# Changing a nanobody against a bacterial putative ATPase

The target was a putative ATPase from bacteria: MQSLEKTSDVYGRAFEHFIALELRAYLSYRRLRSPLSYWQSQQHQEVDFIVGDDIAIEVKSADKIHDKHLKGIRLLKQENICKKYMVISHDLIHRKEEGIDIIHWKYFLEKLWNDDLL

The starting binder was a nanobody, numbered here sequentially along its chain: DVQLVESGGGLVQAGGSLRLSCAASGFTFSDYSMYWGRQAPGKGREWVSGIYASGSSIAYASSVKGRFTISRDNAKNTLYLQMNNLKPEDTALYYCVKGDKSRLTTGGRLDDKYYWGQGTQVTVSS

Predicted complex (target, then binder):
């Protein structure tokens, strides 16, 4: 199989799908009834994953997270639907901006499977 | 007295499309979040999609991503669900559900405490 560029649209969809599969597997193995959904604003901004009414997760394939990557999850945060808001990506610098956690995808999966997120 | 009347269901082949409608009466439609739920034979009720009172915020179950579009027309007191690229797994009785005034739930199981319509049957053949 041909290698994909980390920033390509095809890679980005594959990365989202990988995260979706991990979330579904976790919910199934822990026998949690929380549904997995996604959110969209009227202006077509999106947040990829919402688990129950608890945690919103935006997935970006980028190596560095910039302000433009936060637009959708900022809009969702204004609706105050969830308790936690996070962006996961390939960015290695973990930080919190305006109540939004920005973390590396491997750290996210480690926390998830250690039952530290849900 | 609250009424929700669903229509637009039917039998369709996989890959096809249907548009569901829900005519609402007996309450101020524009004040409430609205939902589509569904129930497949022998299964529990499943949240499919929700839309805030103003239409400003929308959520979908991940299983329908990119295929279903919820909308509302507050002037006509009508809720819609456009369903494209239908799959046999979408076969279910589809319900219009009246939600809360100030809140959109984004993925919880739709509770029996909400008002549910009678439903419209969608059957997707392979």
């Amino acid at each position: 199989m041909q290698s994909l560029e980390k920033t390509s649209d095809v890679y980005g969809r594959a990365f989202e799908h990988f995260i979706a599969l991990e979330l579904r597997a976790y919910l199934s193995y822990r026998r949690l009834r929380s549904p997995l959904s996604y959110w969209q604003s009227q202006q077509h901004q999106e947040v990829d994953f919402i688990v129950g009414d608890d945690i919103a997760i935006e997935v970006k394939s980028a190596d560095k997270i910039h302000d433009k990557h936060l637009k959708g999850i900022r809009l969702l945060k204004q609706e105050n639907i969830c308790k936690k808001y996070m962006v996961i990506s390939h960015d290695l610098i973990h930080r919190k901006e305006e109540g939004i956690d920005i973390i590396h995808w491997k750290y996210f999966l480690e926390k998830l499977w250690n039952d530290d997120l849900l | 007295d609250v009424q929700l009347v669903e229509s637009g269901g039917g039998l369709v082949q996989a890959g096809g499309s249907l548009r569901l409608s829900c005519a609402a009466s007996g309450f101020t439609f524009s004040d409430y979040s609205m939902y589509w739920g569904r129930q497949a034979p022998g299964k529990g009720r499943e949240w499919v999609s929700g839309i805030y009172a103003s239409g400003s915020s929308i959520a979908y179950a991940s299983s329908v991503k990119g295929r279903f579009t919820i909308s509302r027309d507050n002037a006509k007191n009508t809720l819609y669900l456009q369903m494209n690229n239908l799959k046999p797994e979408d076969t279910a009785l589809y319900y219009c559900v009246k939600g809360d005034k100030s809140r959109l739930t984004t993925g919880g199981r739709l509770d029996d405490k909400y008002y549910w319509g009678q439903g419209t049957q969608v059957t997707v053949s392979s």

Every structure and binding outcome below was computed from predicted interfaces, not measured.

Variant 1. The binder changes S56→F/G107→R, in the CDR2 and CDR3 loops respectively, weakened predicted binding. S56 had made a backbone hydrogen bond with target Q42, while G107 had only grazed target P35, S37, G52 and D53. The variant could not be placed reliably on the target. Added bulk may have been the trouble, but neither change could be singled out.

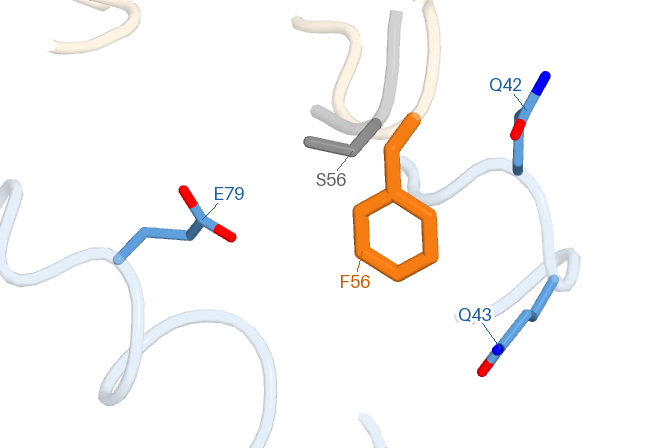
S56→F near target Q42, Q43 and E79, with the old side chain in gray, the new one in orange and target residues in blue. Each close-up shows one of several predicted models, with close polar atoms joined by dashes; the description keeps to bonds found in a majority of the models.

Variant 2. R103→W in CDR3 ranked lower than the starting design. The arginine had formed a salt bridge with target D53, which neutral tryptophan cannot replace. That loss was a plausible cause, although the new complex was too uncertain to inspect.

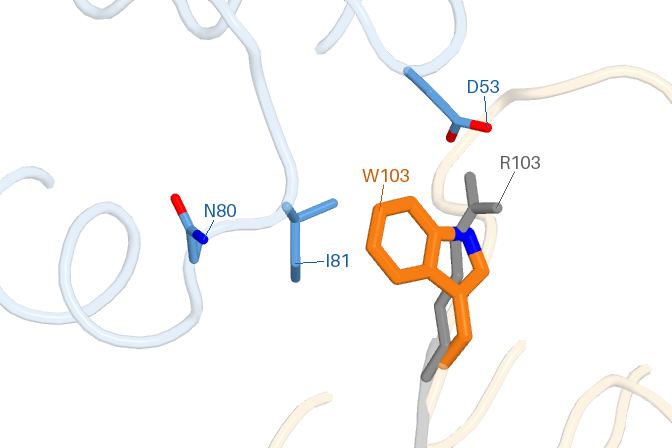
R103→W beside target D53, N80 and I81.

Variant 3. With S57→A in CDR2, predicted binding was weaker. The serine had hydrogen-bonded to target W39 and rested against target E79. No dependable binding arrangement emerged, but since alanine is serine without its hydroxyl, that small polar group probably mattered.

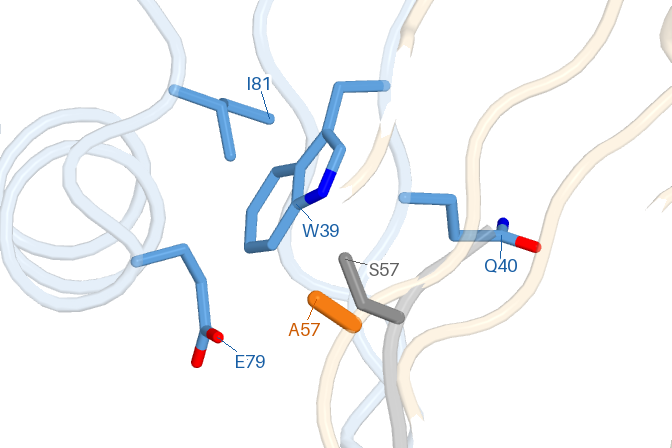
S57→A with target W39, Q40, E79 and I81.

Variant 4. Pairing a CDR2 and a CDR3 change, S57→N/T105→I, lowered the ranking. Two hydrogen-bonding hydroxyls were removed, one paired with target W39 and the other with target D53. Either loss could have counted, and the new contacts remained uncertain.

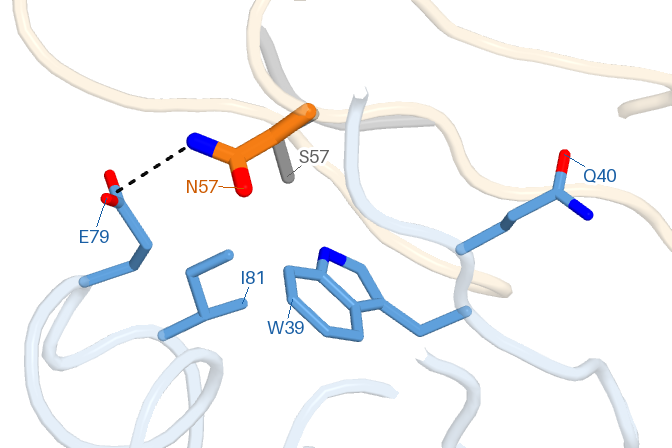
S57→N with target W39, Q40, E79 and I81.

Variant 5. T106→P in CDR3 strengthened predicted binding and became the current lead. The threonine had hydrogen-bonded to target S37, G52 and D53 and lain against target I50 and I81, whereas the proline merely brushed target P35. The gains came elsewhere: binder W47 met target P35, binder Y52 met target I81, and binder S56 hydrogen-bonded to target E79, though binder S62 lost one bond to target L36. Proline restricts the backbone, so it may have favored a loop shape that seated the rest of the binder better.

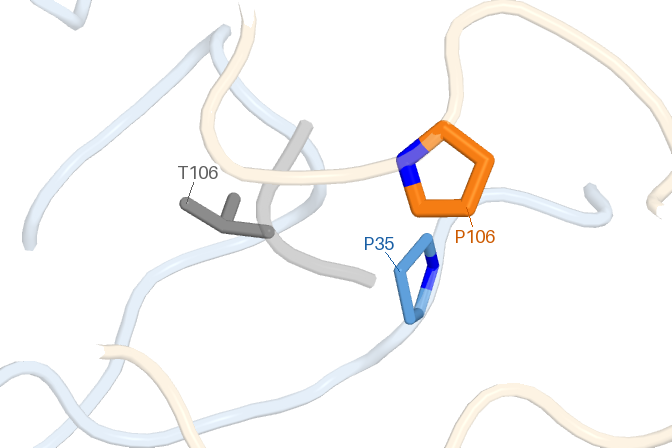
T106→P near target P35, with the old binder overlaid on the new pose.

Variant 6. S57→L/R109→G, in CDR2 and CDR3, ranked far lower than the current lead. S57 had been hydrogen-bonding to both target W39 and E79, which a leucine side chain cannot do. R109 had leaned against target R33 despite their shared positive charge, so glycine removed both a likely repulsion and a contact surface. No trustworthy complex was predicted, and the two effects could not be separated.

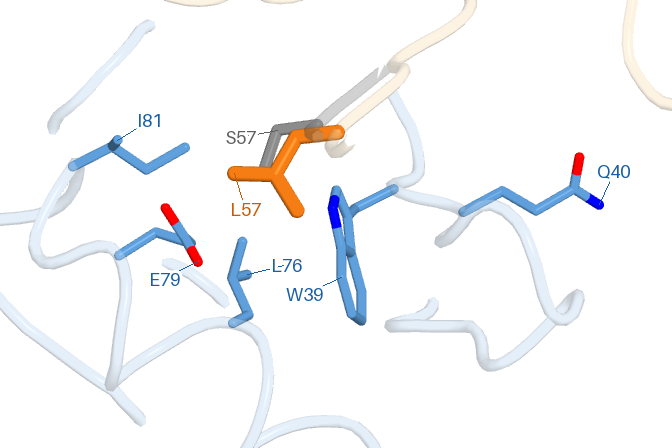
S57→L among target W39, Q40, L76, E79 and I81.

Variant 7. Predicted binding was much weaker with G55→D/P106→L. In CDR2, the aspartate only skimmed target Q42, as the glycine had. In CDR3, the leucine nestled against target W39, I50 and I81, and its backbone bonded to target S37 and D53. Binder S62 and G108 also gained hydrogen bonds, but binder W47, S56 and R103 lost contacts with target P35, E79 and D53, respectively. Those losses may have outweighed the gains, with either change potentially responsible.

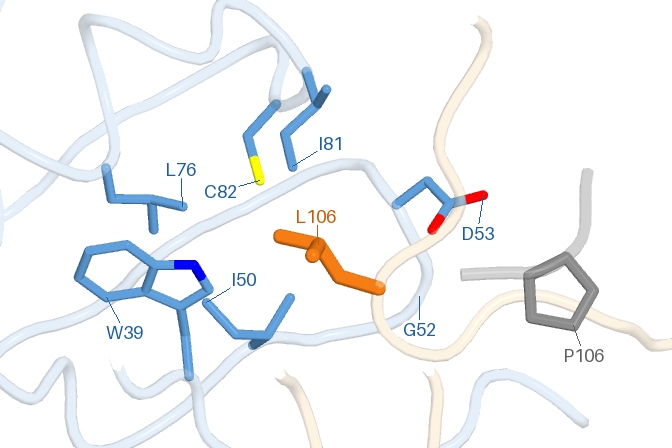
P106→L near target W39, I50, D53 and I81, with the old binder overlaid on the new pose.

Variant 8. The adjacent CDR2 changes S56→N/S57→Y sent the ranking sharply lower. Both serines had hydrogen-bonded to target E79, with S56 also pairing with the backbone of target Q42 and S57 bonding to target W39. Larger side chains may have disrupted this compact network, though their positions could not be predicted with confidence.

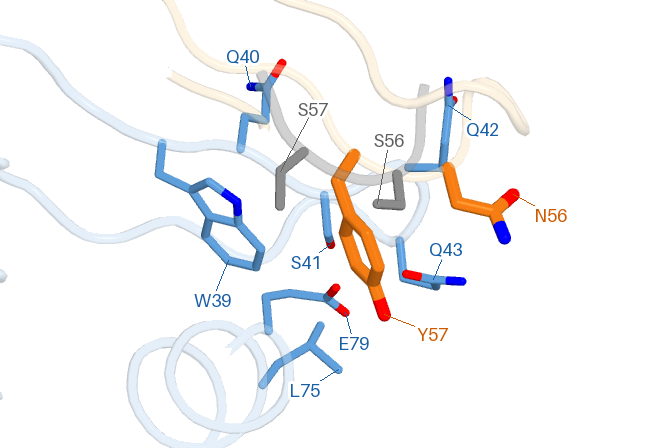
S56→N/S57→Y near target W39, Q40, Q42 and E79.

Variant 9. G55→S in CDR2 left predicted binding essentially unchanged, and the current lead kept its glycine. Both residues made only glancing contact with target Q42, so the added hydroxyl had no evident partner.

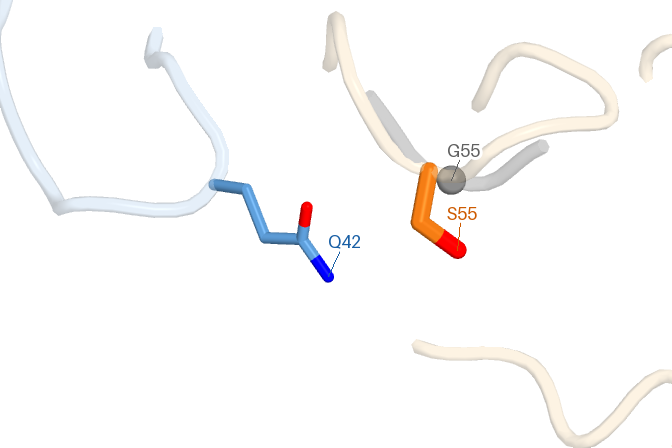
G55→S beside target Q42.

Variant 10. A59→K in CDR2 made predicted binding far weaker. The alanine had lightly touched target S37, Y38 and I50, between two binder residues, I58 and Y60, that paired with the target's backbone. The lysine variant found no convincing fit, perhaps because a long, charged side chain had too little room where the chains ran so close.

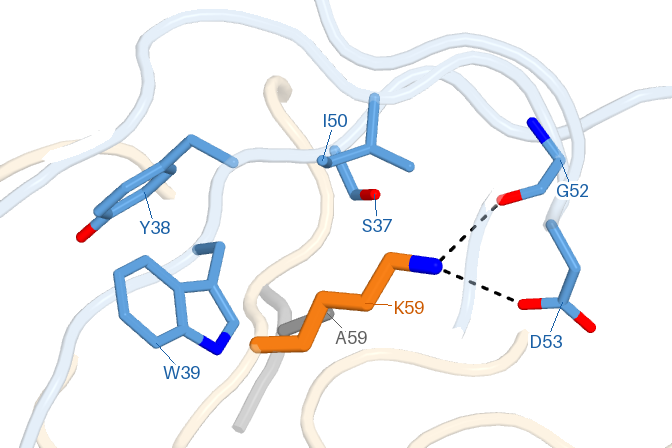
A59→K near target S37, Y38, W39 and I50.

Variant 11. I58→M/R109→L ranked higher, and both changes were carried forward. In CDR2, methionine kept the backbone hydrogen bond that isoleucine had made with target Q40. In CDR3, leucine still lay against target R33, but without bringing a second positive charge close to it. Relief of that repulsion was a reasonable explanation, although neither change was tested alone.

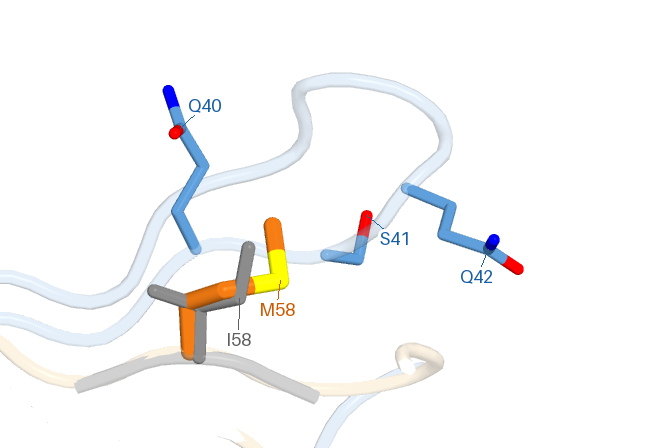
I58→M alongside target Q40, S41 and Q42.

Variant 12. T105→S in CDR3 gave weaker predicted binding than the current lead. The threonine had pressed against target P35 and G52 and made several hydrogen bonds with target D53. Serine kept only a bond to the D53 side chain, while binder S62 gained a backbone bond with target L36. Threonine's extra methyl group seemed to help seat the loop in this arrangement.

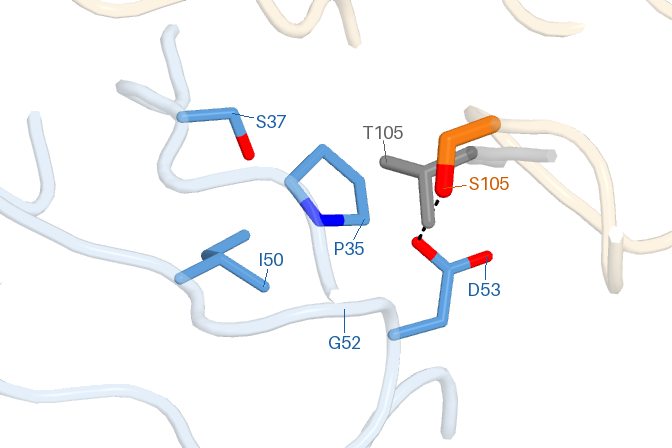
T105→S with target P35, S37, I50, G52 and D53.

Variant 13. The combination G55→S/T105→S ranked lower. Position 55 stayed at the fringe of target Q42, and serine at 105 again gave up contact with target P35 and G52, along with some of the bonding to target D53. A salt bridge gained between binder R103 and target D53 was apparently not enough to compensate.

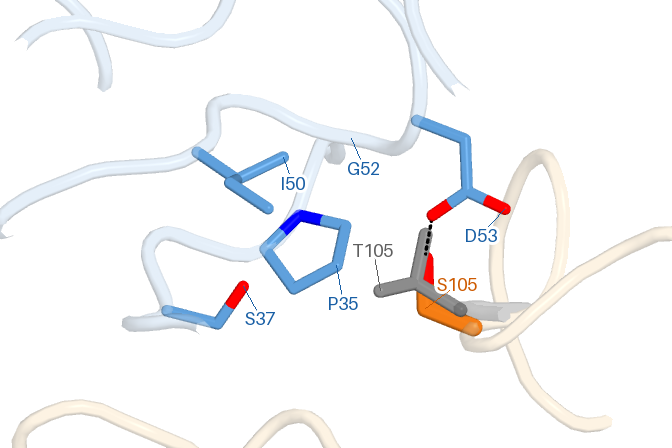
T105→S near target P35, G52 and D53.

Variant 14. G55→S alone, now on the lead carrying M58 and L109, weakened predicted binding. Serine and glycine both scarcely reached target Q42, so the contacts did not explain why a previously neutral change now carried a cost.

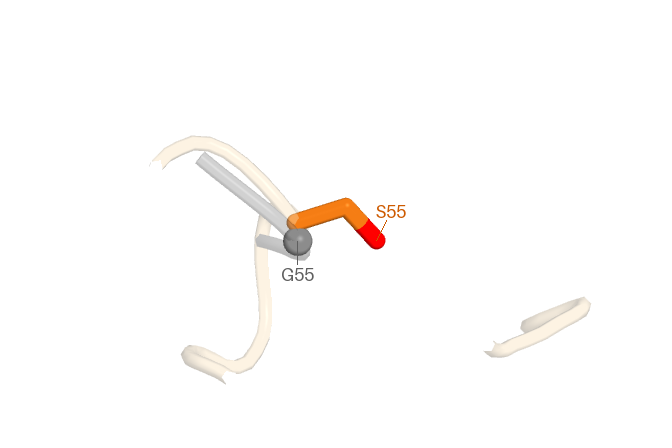
G55→S, with no target residue close enough to be drawn.

Variant 15. With Y52→K in CDR2, the binder ranked lower. The tyrosine had rested on target I81, whereas the lysine formed a salt bridge with target E79. Charged groups must shed water to pair up, so the bridge may have been worth less than the nonpolar contact it replaced.

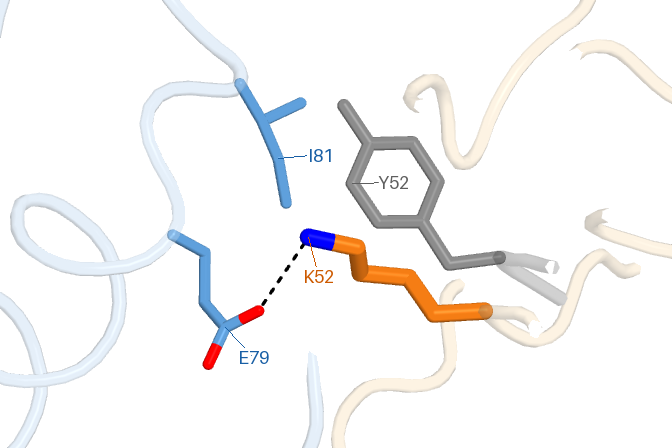
Y52→K with target E79 and I81.

Variant 16. L104→W/T105→S in CDR3 produced stronger predicted binding and became the current lead. L104 had contacted target I81 and bonded through its backbone to target D53. The tryptophan instead lay against target W39 and E79 and hydrogen-bonded to E79, while S105 kept only its bond to target D53. The binder shifted, gaining backbone bonds from its S62 and P106 to target L36 and S37, while its Y52, S56 and S57 lost interactions with target I81, E79 and W39, respectively. Because T105→S alone had ranked lower on the same lead, the tryptophan, with its broad ring and hydrogen-bond donor, probably drove the gain.

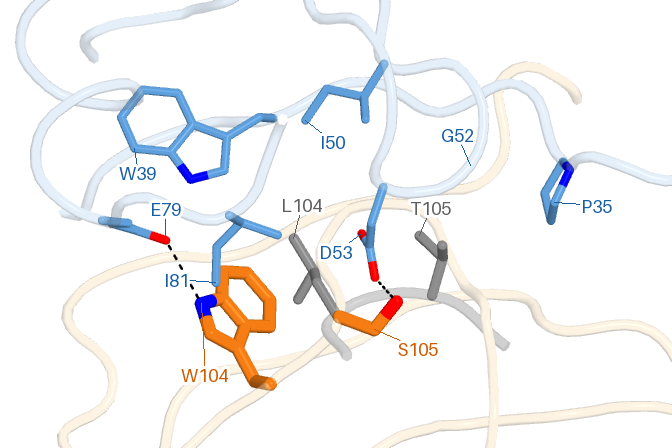
L104→W/T105→S among target P35, W39, D53, E79 and I81.

Variant 17. The CDR3 changes G107→L/L109→F ranked far lower. G107 had bonded through its backbone to target D53, and L109 had by now settled against target P35, G52 and D53. The new L107 occupied that patch without the backbone bond, leaving F109 with no consistent partner. Binder W104 gained contact with target I81 but lost its hydrogen bond to target E79. Together, the larger residues seemed to have rearranged the loop unfavorably.

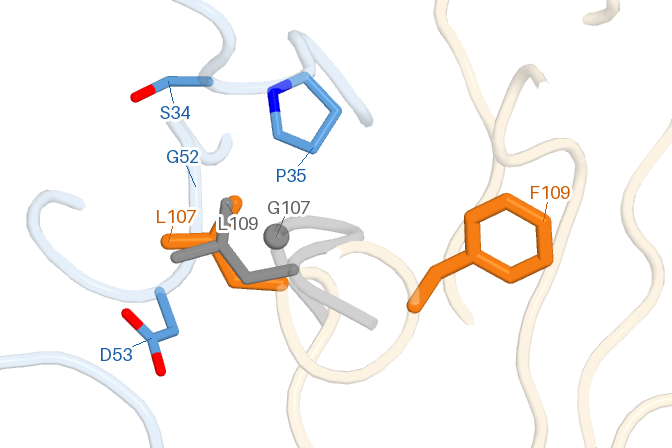
G107→L/L109→F near target S34, P35, G52 and D53, with the old binder overlaid on the new pose.

Variant 18. After P106→M in CDR3, predicted binding was much weaker. In the current lead, the proline sat against target I50 and I81 with a backbone bond to target S37. Methionine kept these contacts, added a backbone bond to target D53 and reached target W39, L76 and E79. The richer contacts did not explain the drop, but losing proline's backbone restraint would fit the poorer results with threonine and leucine here too.

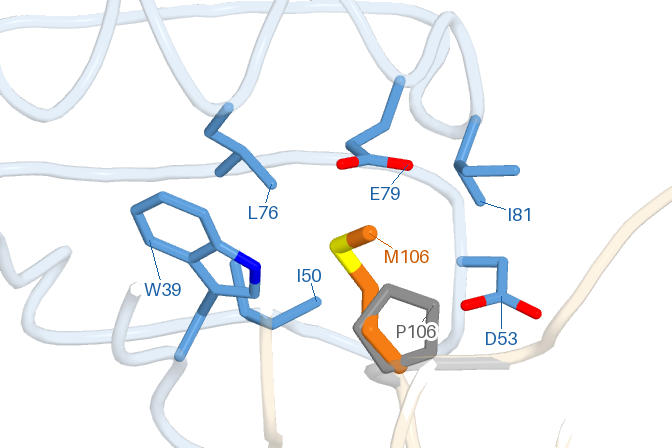
P106→M among target W39, I50, D53, L76, E79 and I81.

The best design overall was variant 16, carrying I58→M/L104→W/T105→S/T106→P/R109→L. It ranked far higher than the starting nanobody, and its interface was predicted with confidence.

Its sequence was: DVQLVESGGGLVQAGGSLRLSCAASGFTFSDYSMYWGRQAPGKGREWVSGIYASGSSMAYASSVKGRFTISRDNAKNTLYLQMNNLKPEDTALYYCVKGDKSRWSPGGLLDDKYYWGQGTQVTVSS

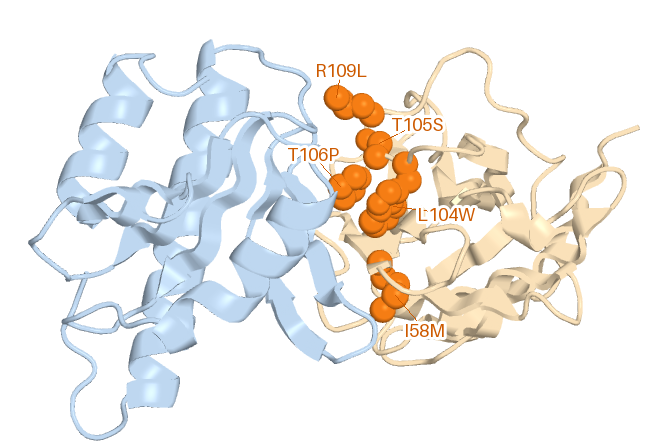
The whole final complex, with the target in pale blue, the binder in pale orange and side chains that differ from the start as orange spheres.

Against this target, the predictions favored a binder that ran along the target's strand, with binder S56, M58, Y60 and S62 pairing backbone to backbone with target Q42, Q40, Y38 and L36. Framework side chains supported that pairing: binder W47 covered target P35 and S37, binder S62 hydrogen-bonded to target R24, and binder K65 formed a salt bridge with target E16. In CDR2, the preferred residues were small: glycine at 55, alanine at 59 and serine at 57, where a hydroxyl could reach target W39 or E79. Tyrosine did better than lysine at binder position 52.

In CDR3, the predictions favored a large aromatic hydrogen-bond donor at 104 against target W39 and E79, a hydroxyl at 105 for target D53, and proline at 106 beside target I50 and I81. Glycine at binder position 107 and an uncharged leucine at 109 also fared best, though only paired changes tested them. The things to avoid were bulk at binder positions 56, 57, 59 and 107, loss of the hydroxyl at 57, and a flexible residue in place of P106, even when it made more predicted contacts.